A protein surface that mixes acidic and nonpolar side chains poses a chemical problem: a binder must cover the nonpolar groups without stranding the carboxylates away from water or polar partners. Such a site was examined on a DUF6318 domain-containing protein from Ruania. All structures and binding effects described here were predicted by computation, not measured.

Target sequence: MGACTPSGEEPTPTAEPTSESPSPSGGSSGESTDERPEVEAPERPVEMGEETVEGAVAAAKYFMQLHPYINATGDFTEWDALVDQRCVNFCAAARSDADELHDAGGYSIGGDVEFLSESGDGPYDVDSLENAYVVDLSVRFAASEDVSGDGSRQSYEAGEVDFRVALIWSDGDWAVVDAWTPEAE

Starting binder sequence: MEAVIFFLLEEIERMYRAFRKFDRPYVKYFEEQLESGNDEALAYAREQYELRKRLDKEFRERRR

The two are predicted to dock like this:
Amino acid sequence: MGACTPSGEEPTPTAEPTSESPSPSGGSSGESTDERPEVEAPERPVEMGEETVEGAVAAAKYFMQLHPYINATGDFTEWDALVDQRCVNFCAAARSDADELHDAGGYSIGGDVEFLSESGDGPYDVDSLENAYVVDLSVRFAASEDVSGDGSRQSYEAGEVDFRVALIWSDGDWAVVDAWTPEAE
Amino acid sequence: MEAVIFFLLEEIERMYRAFRKFDRPYVKYFEEQLESGNDEALAYAREQYELRKRLDKEFRERRR
């Protein structure tokens, strides 16, 4: 709350102009002549507001949509809000990869995801997790291209992957605690 | 300790193959953790790997 507010520092009223937009990282898009795309953040689906299997599925899909978004923009705000620190394999590697790309002045293009199938189950109580949910997704992702800060480019083909996401509901919100490719049977 | 690192690296390669986007930054990330001596992050990764195996088993066994 903030009685004394806090926020006084308010961070936001200035919404911004003053403290952000600085250099061209997106702010002066016209300068690059090339095509650093404007990428919109995925929206939180309404269903993920509830602790249900459908909510877990929605949260997992939202998580997967954030992956190309952080690669394209380097904006980790929503990723960091959703991903629990214990998700250290895929999540940490994906975060570090995007962070390194953007710290060097690069970005990614493409890689949008399409969900071919989805299913979830839960809750489970396993080990130290209570009320965990597991979601299987079959995902098609578009071709992508990384543009490095020195201008070099690396292309990646479109593909399909089966992916499993584990989530918990804690304090009124979802947290992704792991993501992996399940072993084939 | 080092065995845990090899398990993590093997899992990351499996994820890379699944995405067909084999970019070594993921492998580099874990190599940097090893070099920096970030034992806490590695312990969390080991716990997460073991938890994942249990979730796979439960999911398979509870639903056909």

The starting design, a 64-residue helical minibinder, had no reliably modelled binding position. Each variant was made from the best design so far, termed the template. Mutated residues belong to the binder, and their contact partners to the target.

## Variant 1

Leu8 in helix 1 was mutated to Gln and Pro25 in helix 2 to Arg; neither had defined contacts. Against the target, the pair made for an essentially unchanged binder in the prediction, and the template was retained. Arg25 formed salt bridges with target Asp97 and Asp146, while Gln8 grazed Asn89. Pairing with these acids was apparently insufficient.

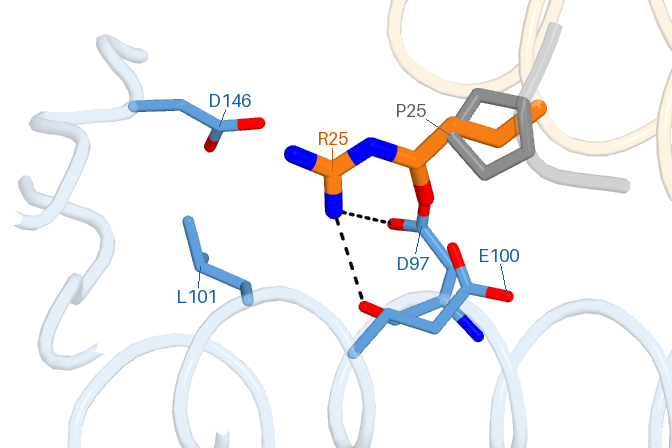
Pro25 to Arg with target Asp97, Glu100 and Asp146, showing the old side chain in gray, the new in orange and target residues in blue. These views use one predicted model apiece and draw its polar contacts as dashes; the discussion ignores those that don't recur across predictions.

## Variant 2

Asp23 in helix 2 became Glu, and in helix 3 Leu51 became Asn, Leu55 Lys and Arg63 Lys, all without known partners. The binder's predicted grip was thereby loosened, and the mutations were discarded. The variant also lacked a dependable placement, so contacts could not explain the decline.

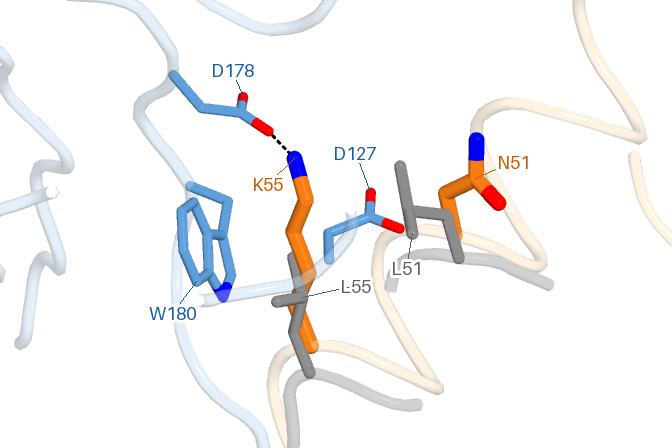
Leu55 to Lys and Leu51 to Asn with target Asp127, Asp178 and Trp180, the old binder superposed on the new pose.

## Variant 3

Pro25 was mutated to Leu and Phe59, in helix 3, to Gln; their contacts were likewise undefined. The variant's computed affinity came out behind the template's, and it was dropped. Its position remained uncertain, leaving the cause unresolved.

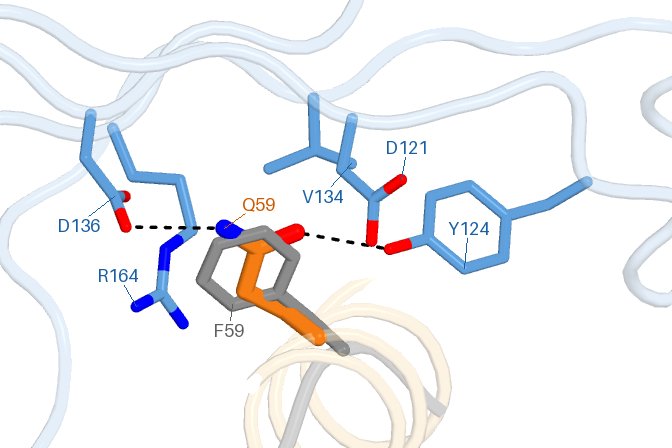
Phe59 to Gln with target Tyr124, Val134 and Arg164.

## Variant 4

Phe22 in helix 2 was mutated to Ile and Arg52 in helix 3 to Asn, again without established contacts. These mutations made for a better predicted binder, which became the template. A defined interface emerged, with Ile22 against target Phe90, Phe141 and Phe163, and Asn52 against Trp180. The smaller side chains may have let both helices settle onto these aromatic surfaces, although their contributions were not separated.

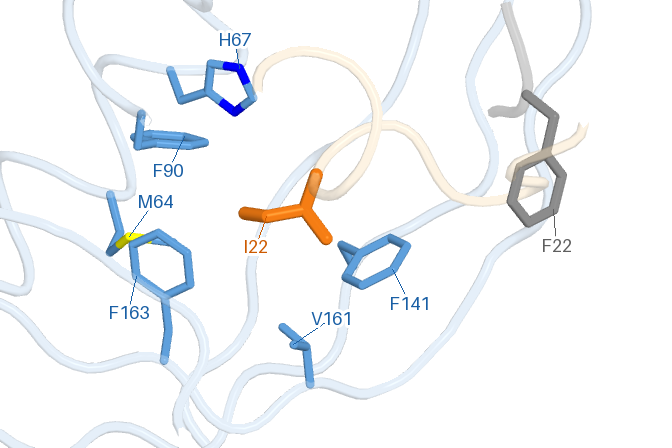
Phe22 to Ile with target Phe90, Phe141 and Phe163, the old binder superposed on the new pose.

## Variant 5

In helix 3, Leu55 was mutated to Ile and Arg62 to Lys. Leu55 had packed against target Val126, Val134 and Trp180; Arg62 had paired with Asp121 and contacted Pro123 and Tyr124. The modelled grip stayed about as it was, and the template stood. Ile55 lost Val134 and Lys62 kept only the salt bridge, but preserving nonpolar character and charge, respectively, probably sufficed.

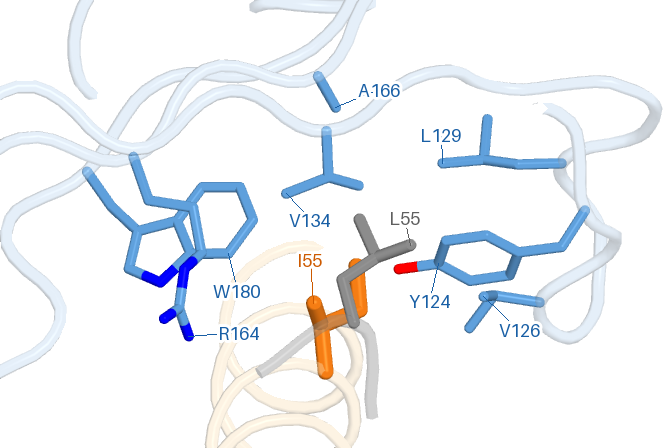
Leu55 to Ile with target Val126, Val134 and Trp180.

## Variant 6

Lys28 in helix 2, salt-bridged to target Glu100, became Gln, and Arg62, salt-bridged to Asp121, became Asp. Predicted affinity fell behind the template's, and the variant was rejected. It could no longer be placed reliably, plausibly because two ion pairs were removed and Asp62 would repel Asp121.

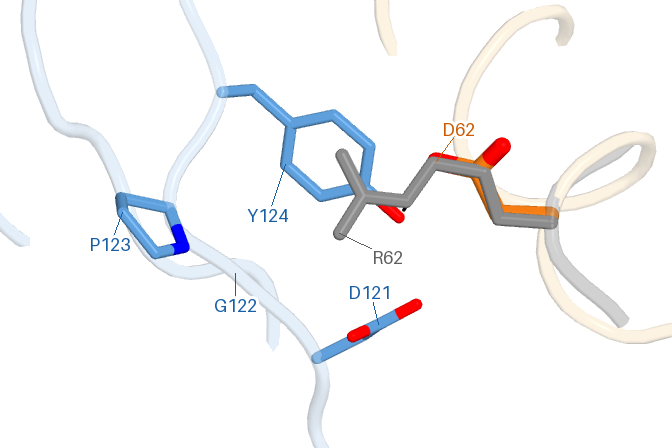
Arg62 to Asp with target Asp121, Pro123 and Tyr124.

## Variant 7

In helix 3, Gln48 was mutated to Arg and Arg60 to His. Gln48 had hydrogen-bonded to target Asp178 and the Val177 backbone, and Arg60 had paired with Glu185. The result was a predicted binder of similar strength, which was not adopted. Arg48 bonded to the Arg86 and Val177 backbones and formed a salt bridge with Asp178, perhaps offsetting His60's loss of steady contact.

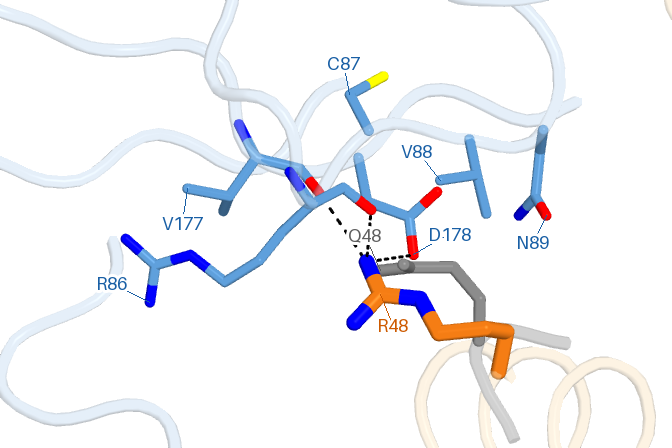
Gln48 to Arg with target Arg86, Val177 and Asp178.

## Variant 8

Arg24 became Asn, Ala45 Thr, Gln48 Asp and Asn52 His. Arg24, in helix 2, had engaged target Asp97 and Tyr156; the others, in helix 3, had contacted Asn89, Asp178 and Trp180. The computed grip was loosened, and the template was kept. No trustworthy pose remained. Losing Arg24's salt bridge and placing Asp48 beside target Asp178 were plausible causes, though neither was isolated.

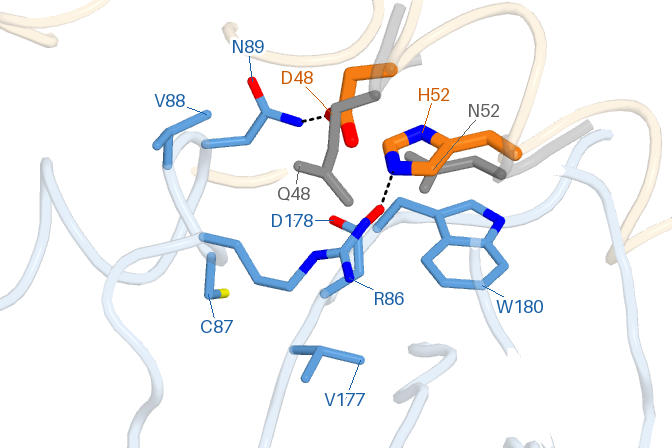
Gln48 to Asp and Asn52 to His with target Asn89, Asp178 and Trp180.

## Variant 9

In helix 3, Tyr44, which lay against target Arg86 and Val88, was mutated to Trp, and Ala45, whose backbone bonded to Asn89, to Val. The variant trailed the template in predicted affinity and was set aside. Its placement became uncertain; the larger ring or the branched valine may have fitted poorly against this stretch of the target.

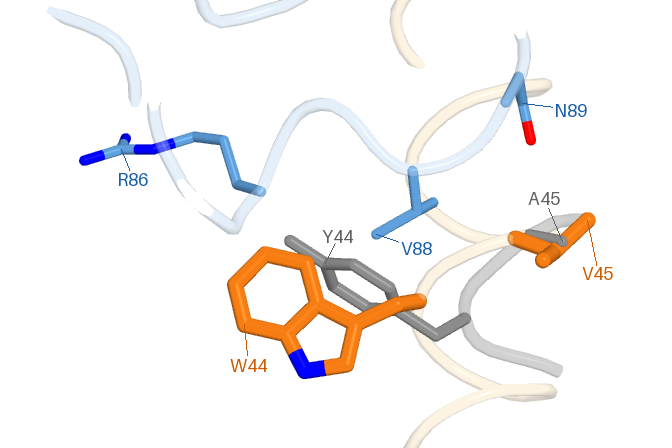
Tyr44 to Trp and Ala45 to Val with target Arg86, Val88 and Asn89.

## Variant 10

Gln48, the partner of target Val177 and Asp178, was shortened to Asn, and Arg54 in helix 3, which contacted Val126 and paired with Asp127, became Lys. Predicted binding was about unchanged, so the template remained. Lys54 preserved both contacts, and Asn48 bonded to the Arg86 backbone instead, suggesting that a shorter amide could find an alternative partner.

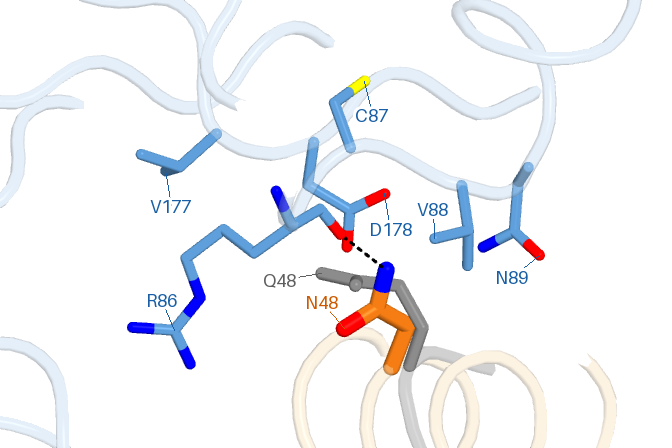
Gln48 to Asn with target Arg86, Val177 and Asp178.

## Variant 11

Arg14 in helix 1, which had no persistent contact, was mutated to Ala, and Asn52, resting on target Trp180, to Ser. The modelled grip was tightened, and this variant became the template. Ser52 kept Trp180 and hydrogen-bonded to Asp178, while binder Gln48 exchanged its Asp178 bond for bonds to the Arg86 and Asn89 backbones. This rearrangement probably helped, although an indirect effect of Ala14, still outside the interface, was not excluded.

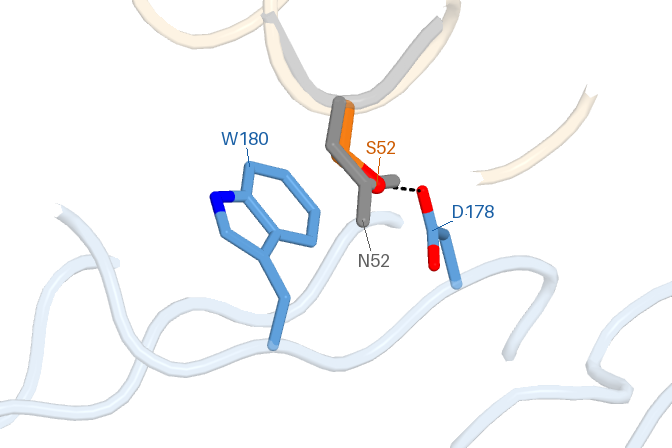
Asn52 to Ser with target Asp178 and Trp180.

## Variant 12

Met15 became Ser, Phe19 Ala, Ala45 Met and Tyr49 Phe. Met15, in helix 1, had lacked steady contacts; the backbones of loop residue Phe19 and of Ala45 had bonded to target Glu157 and Asn89, respectively; Tyr49, in helix 3, had grazed Asn89 and Glu183. Computed affinity came out far ahead, and all four mutations were carried forward.

Met45 kept the backbone bond, and both it and Phe49 packed against Asn89. Ser15 and Ala19 made only glancing contacts, but neighboring binder Tyr16 now packed against target Thr181 and bonded to its backbone. Fuller coverage of Asn89 and a repositioned loop may both have contributed.

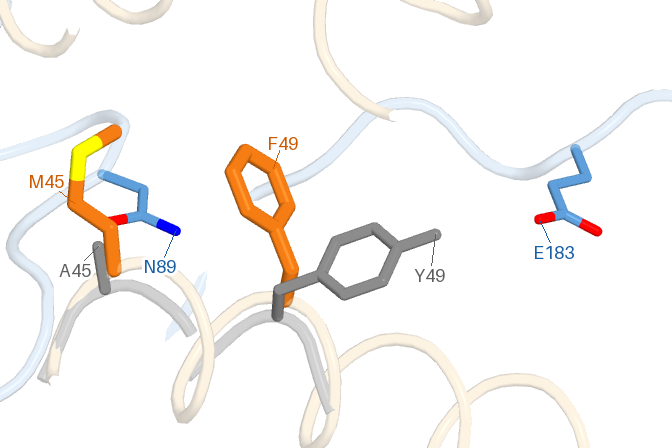
Ala45 to Met and Tyr49 to Phe with target Asn89 and Glu183.

## Variant 13

Lys21 in helix 2, which paired with target Asp146 and lay against Tyr156, became Arg, and Leu55, on Val126, Val134 and Trp180, became Ile. Together they made for a worse predicted binder, which was not kept. Arg21 added a salt bridge with Asp97, while Ile55 again lost Val134. Because Ile55 had been tolerated in variant 5, the contacts did not clearly explain the decline.

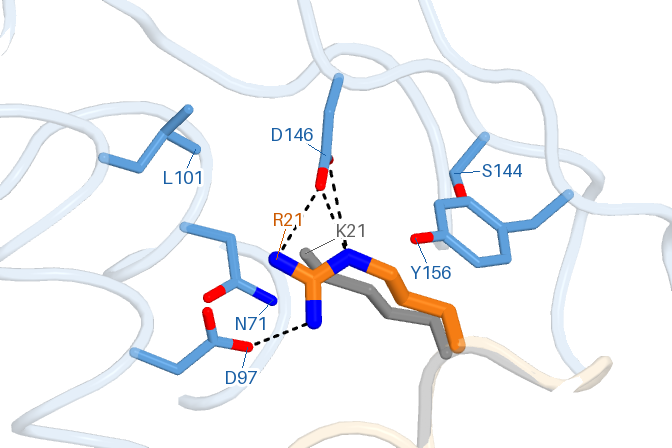
Lys21 to Arg with target Asp97, Asp146 and Tyr156.

## Variant 14

Tyr16 was mutated to Ser, Lys21 to Gln, Tyr44 to Glu and Arg62 to Tyr. Their respective target partners had included Thr181, Asp146, Arg86 and Val88, and Tyr124. The predicted grip was greatly loosened, and the template was retained. Ser16 lost steady contact, Glu44 only grazed Val88, and Gln21 traded its salt bridge for bonds to the Ala142 and Glu157 backbones. Tyr62 packed against Asp121 and Tyr124. The loss of two tyrosine contacts and an ion pair probably outweighed the gains.

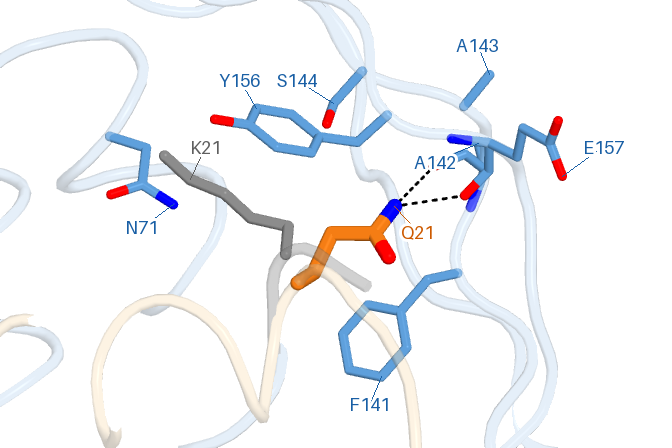
Lys21 to Gln with target Phe141, Ala142, Tyr156 and Glu157.

## Variant 15

In helix 3, Gln48 became Phe, Leu51 Ala, Leu55 Tyr and Glu58 Thr. Gln48 had bonded to the backbones of target Arg86, Val88, Asn89 and Val177. Leu51 had made only marginal contacts, Leu55 had covered Val126, Val134 and Trp180, and Glu58 had lain against Tyr124 and Val126. Modelled affinity came out far behind, and the variant was rejected. No credible pose remained, possibly because Phe48 could not form the side-chain hydrogen bonds and Tyr55 crowded its site.

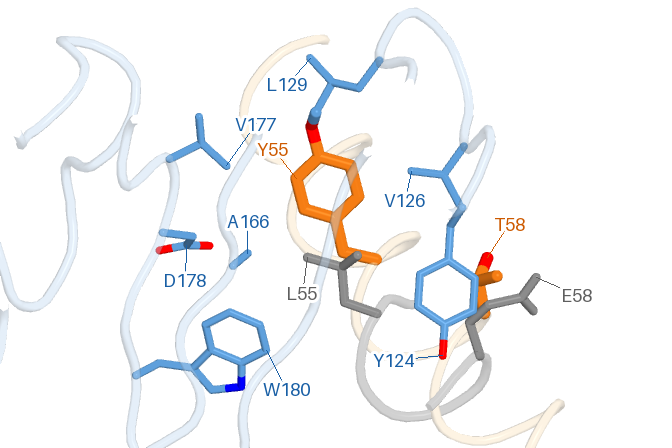
Leu55 to Tyr and Glu58 to Thr with target Tyr124, Val126 and Trp180.

## Resulting design

The best design was variant 12, which also carried the mutations of variants 4 and 11. It was predicted to bind far better than the starting design, through a confidently modelled interface.

Final binder sequence: MEAVIFFLLEEIEASYRAARKIDRPYVKYFEEQLESGNDEALAYMREQFELSKRLDKEFRERRR

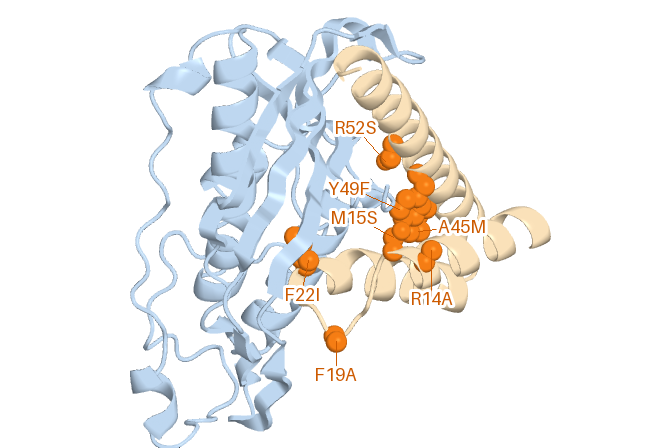
The final complex, with the target in pale blue, the binder in pale orange and side chains differing from the start as orange spheres.

## What the predictions favored

The predictions favored nonpolar packing at three places: binder Ile22, Pro25 and Tyr26 around target Phe90; Met45 and Phe49 over Asn89; and Leu55 and Phe59 around Val134. Tyrosines at binder positions 16 and 44 added packing and hydrogen bonds to the target backbone. Position 48 suited a hydrogen-bond donor (Gln, or Arg or Asn in an earlier template), and position 52 a small polar residue, with Ser reaching target Asp178. Basic residues at binder positions 21, 24, 28, 54 and 60 complemented the target's acids, although added salt bridges did not ensure improvement.

Less favorable designs included those with Asp or Phe at position 48, Lys or Tyr at 55, Asp or Tyr at 62, or replacements for Tyr16, Tyr44, Lys21, Arg24 or Lys28. Because every variant combined mutations, these preferences remained inferences.